# Mutating a minibinder against a Paenibacillus LXG domain-containing protein

A glutamate stands out from one helix of the target, an LXG domain-containing protein from Paenibacillus, placing a negative charge among valines and tyrosines. The starting design, a 65-residue minibinder, meets it with arginines from helix 3, while helix 1 and the C-terminal tail cover other parts of the surface.

Target sequence: MSSLIVIARNLNDSLTDYTTIHDGIFKKTLRKTVPIPFLFKAINFQELEQKLQTVHNDLSRYKTQVNDIRQSGSEDINKCNIFIEYVDKLIYAVQLLQGITRNLFLKSQGDNTYKLSEHTELVKRYETAVDAYYSLGDKMNSVFS

Starting binder: DDEEEEEEIRLQYVLQYALEARRNGVSPEEIDRYLERQFRDSPELLDYARRFLRLAERFAQPPQF

Predicted complex (target, then binder):
């Protein structure tokens, strides 16, 4: 198994972590809007932030590894280019989700420093970024399956 | 500030209701009509609510390599 394919398989683990965090924010977070003390344990924004930072760091590492492979000429340059394009788009989506998660954490602590309009704009940018990397998924599957 | 807080609280309740209704099988079209009623005076909030629900349904299955 090539080193590039190993990195692509590691990317799947990071994608799983990322999508679990995304679903937690958009499917589960609003279920617990009533401030009941023991229910705050069910929404651990600090854990989500930590996991999301780990995803970001891992994606950055994969991009560096594939850039090194591309420069070395040891793998198909087209596969390297597709991987890097996908990961660049995914990193940007992750960065925006980090901002969204931070806003929700601050709100959960009673901090209202960001405005609703700033949050809605960030979510708009996030959806666009998600569409961008998601649109490359078939191309990634065709190359790395 | 009081108006923004009330708006945020209402937004949260509307989205929570919409998500629960979708889980219980209410059609996307019926939910969209509900959102239009709730946010008829705010195109920005209507756009956000629609986007939030699209994101909530986006990632049942991500690409796998």
């Amino acid at each position: 198994m090539s080193s590039l394919i190993v990195i692509a398989r590691n990317l799947n683990d990071s994608l799983t972590d990322y999508t679990t965090i995304h679903d937690g924010i958009f499917k589960k977070t609003l279920r617990k809007t009533v401030p009941i003390p023991f229910l705050f344990k069910a929404i651990n924004f600090q854990e989500l932030e930590q996991k999301l930072q780990t995803v970001h760091n891992d994606l950055s590492r994969y991009k560096t590894q594939v850039n090194d492979i591309r420069q070395s000429g040891s793998e198909d340059i087209n596969k390297c280019n597709i991987f890097i394009e996908y990961v660049d788009k995914l990193i940007y989506a992750v960065q925006l989700l980090q901002g969204i998660t931070r806003n929700l954490f601050l709100k959960s602590q009673g901090d209202n420093t960001y405005k609703l309009s700033e949050h809605t704009e960030l979510v708009k940018r996030y959806e666009t970024a998600v569409d961008a990397y998601y649109s490359l998924g078939d191309k990634m599957n065709s190359v790395f399956s | 500030d009081d108006e923004e807080e009330e708006e945020e609280i209402r937004l949260q309740y509307v989205l929570q209701y919409a998500l629960e209704a979708r889980r219980n099988g209410v059609s996307p079209e019926e939910i969209d009509r509900y959102l239009e009623r709730q946010f008829r005076d705010s195109p920005e909030l209507l756009d956000y609510a629609r986007r939030f629900l699209r994101l909530a349904e986006r990632f049942a299955q991500p690409p796998q390599f």

All structures and outcomes here come from computation, not from experiment. Each trial mutates the running best, which is initially the starting binder.

## Helix 3 and the tail

Trial 1 makes R54Y and A56W. Versus the running best, the pair is predicted to bind far worse. Binder Arg54 forms a salt bridge with target Glu127, whereas the tyrosine lies against that glutamate and hydrogen-bonds to target Asp131. Position 56 trades target Phe26 for Lys27. A neutral hydrogen bond may be a poor substitute for the charge pair, though the bulky tryptophan could also be responsible.

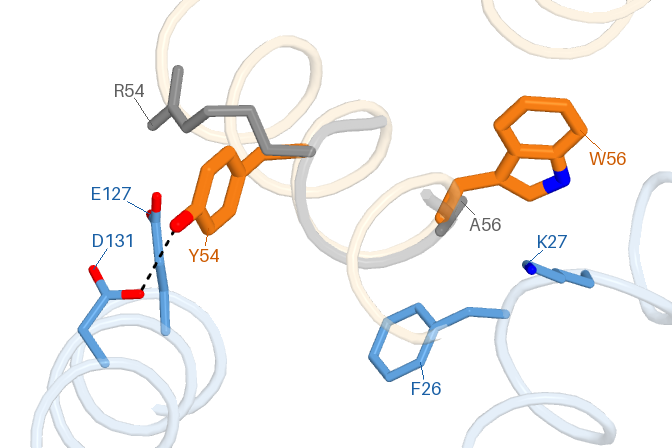
R54Y and A56W, with old side chains in gray, new ones in orange, and target Phe26, Lys27, Glu127 and Asp131 in blue. The close-ups each come from a single predicted structure, whose polar contacts are dashed; the discussion ignores those that don't recur across predictions.

Trial 2 places A56L and F65I in the binder, which weakens predicted binding. Leu56 keeps target Phe26 and adds Lys27. Binder Phe65 sits in a pocket lined by target Leu11, Asn12, Leu15, Tyr86, Met140 and Asn141, but isoleucine leaves it for target Ala8 and Phe144, losing the backbone hydrogen bond to Asn12. The smaller, branched side chain probably cannot fill the ring's place.

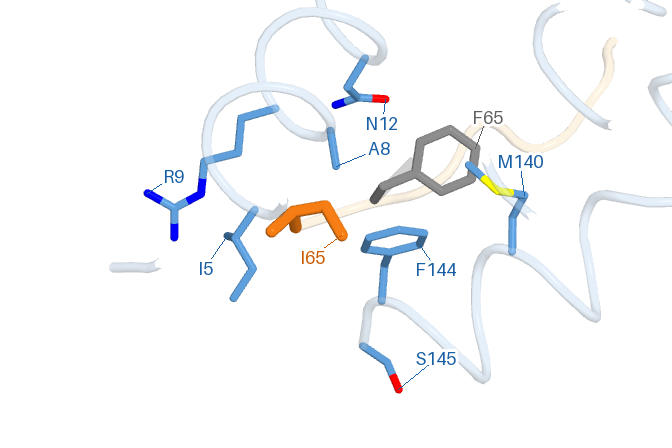
F65I near target Ala8, Asn12, Met140 and Phe144.

Trial 3 brings L45R and P62F. With the running best as the baseline, they lower computed affinity. Arg45 lies closer against target Leu116 than the leucine does, while Phe62 gives up the proline's contact with target Thr19 and finds no lasting partner. Proline's rigidity may help position the tail.

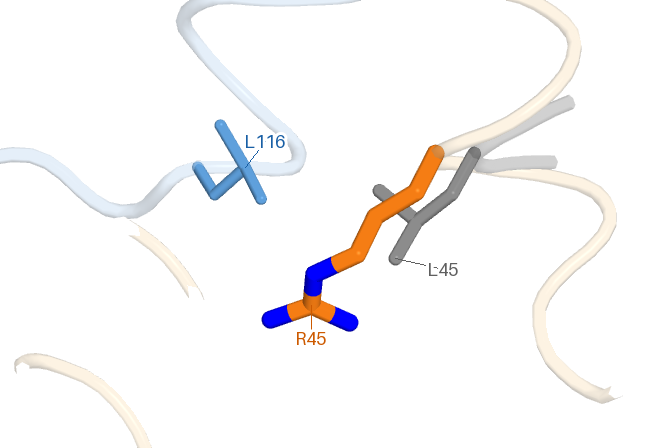
L45R beside target Leu116.

In trial 4, L55M with P63V, compared with the running best, is predicted to reduce affinity greatly. Met55 reproduces the leucine's contacts. Position 63 moves from target Tyr134 to Asn12, Tyr86 and Met140, and binder Phe59 loses target Thr19, His22 and Val130. This suggests that a rearranged tail unseats the end of helix 3.

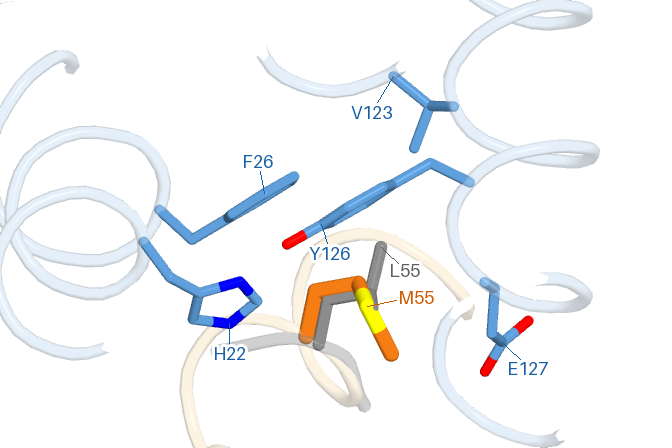
L55M among target His22, Phe26, Tyr126 and Glu127.

## Helix 1 alongside helix 3 and the tail

Trial 5 makes L19G and Q64F. Versus the running best, this design is expected to bind better. Both original side chains only graze the target. Phe64 now rests on target Leu15 and Thr16, and binder Gln12 and Gln16 gain hydrogen bonds to the backbone of target Thr29. The ring may bury more surface, or glycine may let helix 1 settle closer. Both mutations are carried forward.

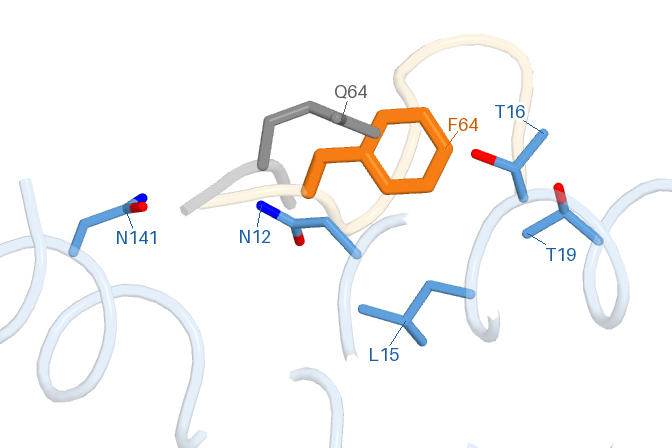
Q64F near target Asn12, Leu15 and Thr16.

Trial 6 puts E8Y and R54L in the binder, sharply weakening modelled binding. Tyr8 touches target Lys107 and Leu116, and binder Glu5 takes over the salt bridge to that lysine. Leu54 hardly reaches target Glu127. With the first charge pair replaced and the second simply lost, Arg54 is again a likely source of the drop.

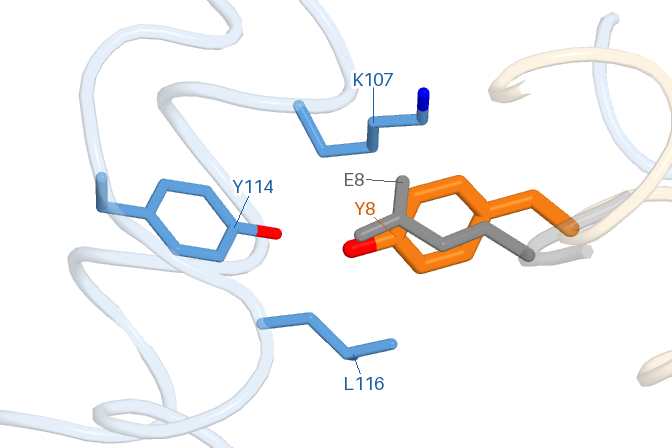
E8Y beside target Lys107, Tyr114 and Leu116.

Trial 7 brings E4W and E44L. Taking the running best as the baseline, they lower predicted affinity. Trp4 spreads over target Lys107, Tyr114, Leu116 and His119 but lacks the glutamate's hydrogen bond to the Leu116 backbone. Leu44 likewise drops a hydrogen bond to target Thr120. The added nonpolar contact apparently fails to repay these polar losses.

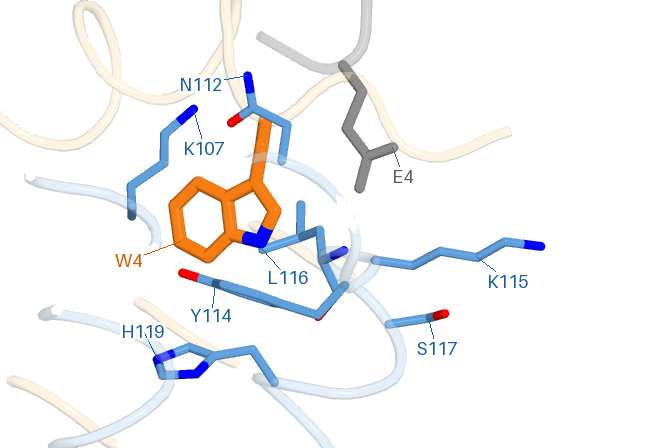
E4W near target Lys107, Tyr114, Leu116 and His119.

In trial 8, R51K with F59Y is predicted to reduce affinity steeply compared with the running best. Lys51 keeps the salt bridge to target Glu127. Tyr59, however, leaves the phenylalanine's seat among target Tyr18, Thr19 and His22. That site may have no room for a hydroxyl, although a cost from the lysine cannot be excluded.

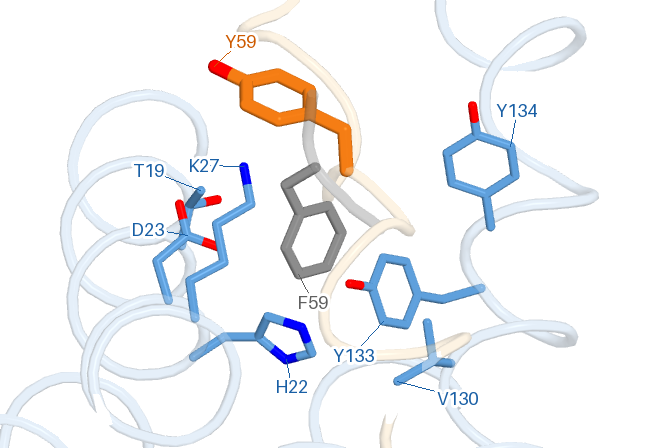
F59Y with target Thr19, His22, Lys27 and Tyr134.

Trial 9 makes R23W and L53V. Versus the running best, they are computed to bind worse. Trp23 leans on target Arg31 but loses the arginine's hydrogen bond to the backbone of target Leu30, and binder Gln12 and Gln16 lose theirs to target Thr29. Position 53 stays marginal. The loss plausibly comes from helix 1's looser hold on the target backbone.

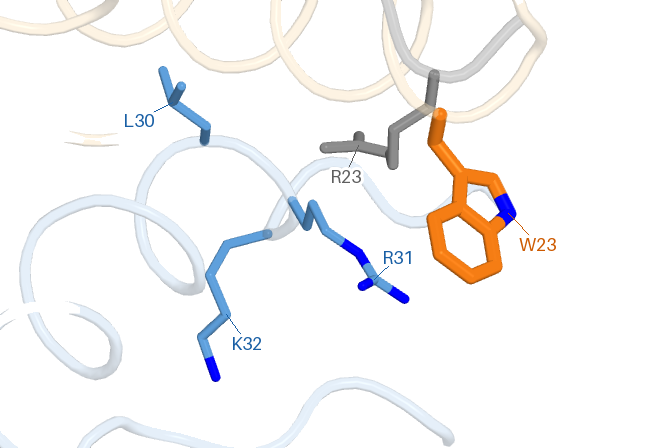
R23W beside target Leu30, Arg31 and Lys32.

Trial 10 places F52R and F64R in the binder, which strengthens predicted binding. Phe52 offers only nonpolar contact with target Phe26 and Leu30. Arg52 stays against Phe26 and hydrogen-bonds to its backbone and to target Thr29, so a long side chain with a polar tip seems to suit this spot. Arg64 shifts from target Leu15 and Thr16 to Asn12 and may also contribute. Both are carried forward, although the helix 1 glutamines lose their bonds to Thr29.

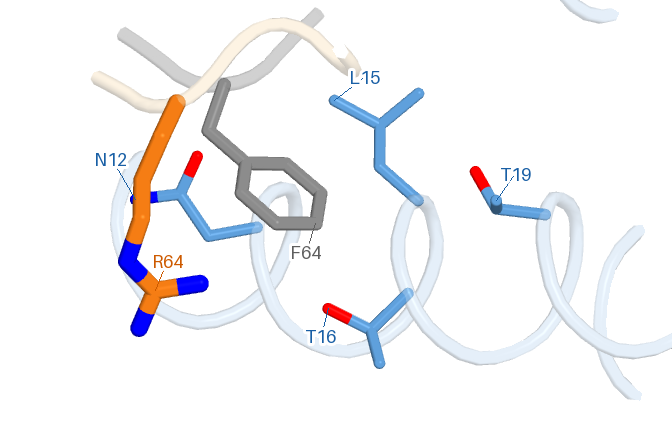
F64R near target Asn12, Leu15 and Thr16.

Trial 11 brings Y13F and R52F. With the running best as the baseline, they lower modelled affinity. Position 13 still touches target Ile36. Phe52 regains target Leu30 but forfeits the arginine's hydrogen bonds, which supports their value without isolating it.

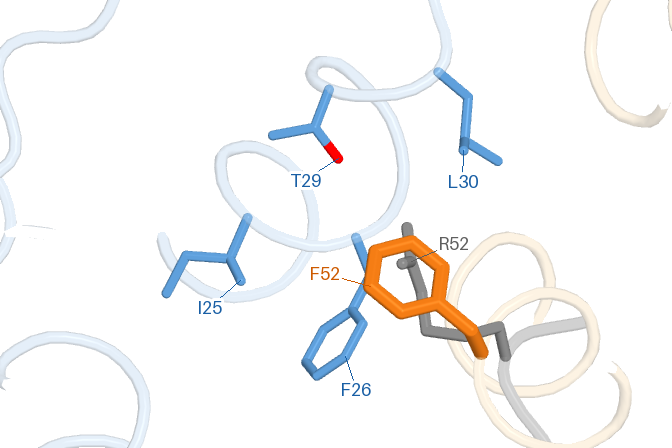
R52F among target Phe26, Thr29 and Leu30.

## The middle of helix 3 and the end of helix 1

In trial 12, R23D with R51Y, compared with the running best, is predicted to reduce affinity greatly. Asp23 replaces a like-charge encounter with target Arg31 by a salt bridge, but loses the hydrogen bond to target Leu30. Tyr51 keeps the arginine's neighbours without its salt bridge to target Glu127, and binder Glu4 lets go of target Leu116. The new charge pair apparently cannot offset these losses.

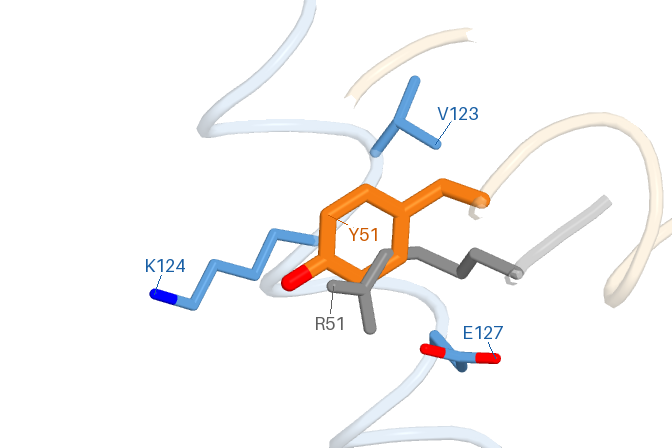
R51Y beside target Val123, Lys124 and Glu127.

Trial 13 makes R51Q and L53M. Versus the running best, the pair is expected to bind far worse. Gln51 still touches target Lys124 and Glu127 but cannot form a salt bridge, while Met53 loses only a faint contact with target Leu30. The missing positive charge is the likelier cause.

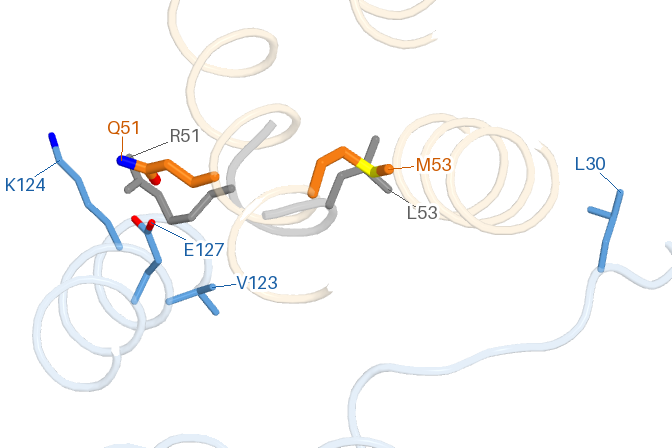
R51Q and L53M with target Leu30, Val123, Lys124 and Glu127.

## Along helix 1 and out to the tail

Trial 14 puts Y13F and G19F in the binder, leaving predicted binding about as it is. Phe13 drifts off target Ile36, Phe19 finds target Lys28, and binder Leu15 and Gln16 shed contacts. Gains and losses may cancel, and neither mutation is kept.

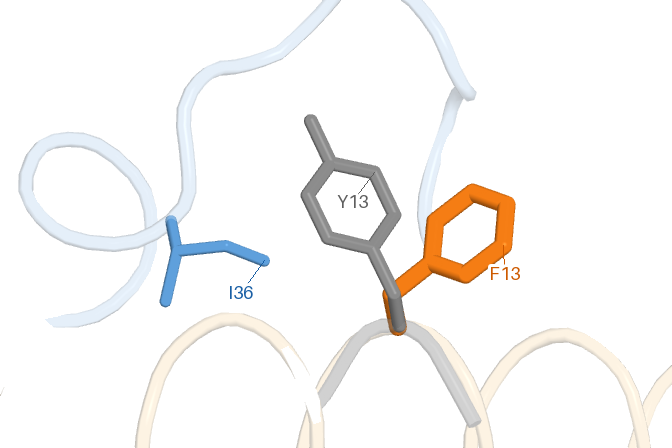
Y13F near target Ile36.

Trial 15 brings E4D and E8W. With the running best as the baseline, they raise computed affinity. Asp4 preserves the hydrogen bond to the backbone of target Leu116. Trp8 nestles among target Phe40, Leu104, Lys107, Tyr114, Lys115, Leu116 and His119, as binder Glu5 inherits the salt bridge to Lys107 and binder Glu20 gains one with target Arg31. The indole plausibly fills a pocket that tyrosine only borders in trial 6, though the aspartate may share the credit. Both are carried forward.

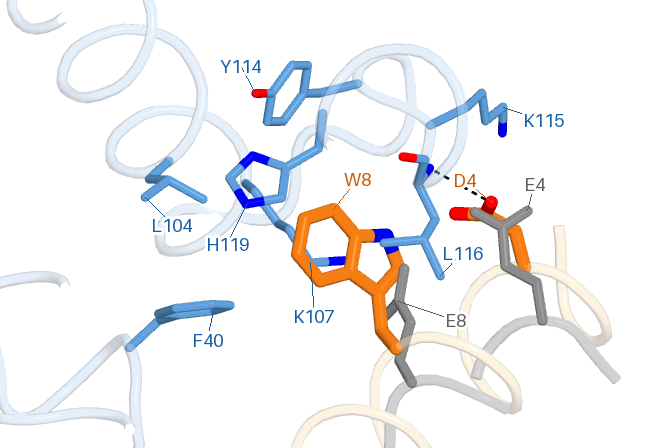
E8W and E4D among target Phe40, Leu104, Lys107, Tyr114, Leu116 and His119.

In trial 16, L15E with F65A is predicted to reduce affinity severely compared with the running best. Binder Glu15 loses the leucine's contact with target Leu30, and Ala65 vacates the tail's pocket, merely brushing target Asn12. Either loss of hydrophobic contact could account for the drop.

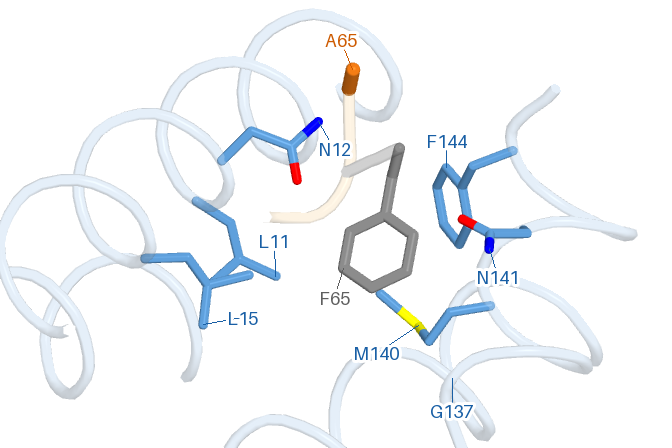
F65A with target Leu11, Asn12, Leu15, Met140 and Asn141.

## The whole interface

The overall best is the design from trial 15, carrying E4D, E8W, L19G, F52R and Q64R relative to the start. It is predicted to bind far better than the starting binder, and its interface is modelled with confidence.

Final binder: DDEDEEEWIRLQYVLQYAGEARRNGVSPEEIDRYLERQFRDSPELLDYARRRLRLAERFAQPPRF

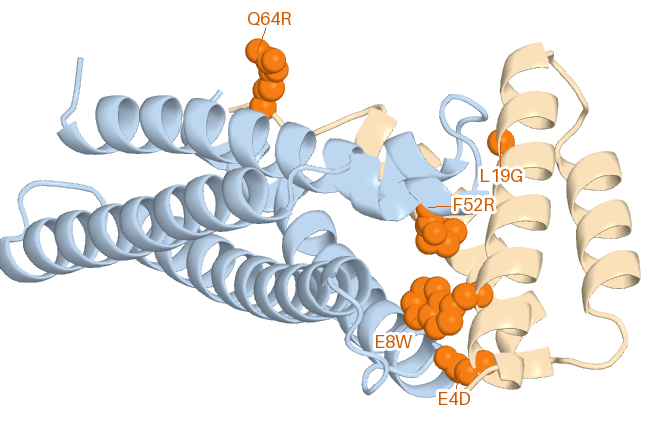
The final complex, with the target in pale blue, the binder in pale orange and the side chains that differ from the start as orange spheres.

Because the mutations come in pairs, preferences at single positions remain inferences. On binder helix 3, the predictions favor arginines at 51 and 54 facing target Glu127, arginine at 52 against target Phe26 and Thr29, and phenylalanine at 59 beside target Tyr18 and His22. On helix 1, they favor tryptophan at 8 in the pocket by target Phe40 and Leu104, with an acidic residue at 4 and arginine at 23 to hydrogen-bond to the target backbone. In the tail, they favor keeping both prolines and seating Phe65 by target Tyr86 and Met140.

The predictions disfavor neutral residues at binder positions 51 and 54, a hydroxyl on the ring at 59, smaller side chains at 65, and hydrophobic bulk that comes at the cost of a side chain's hydrogen bond to the target backbone.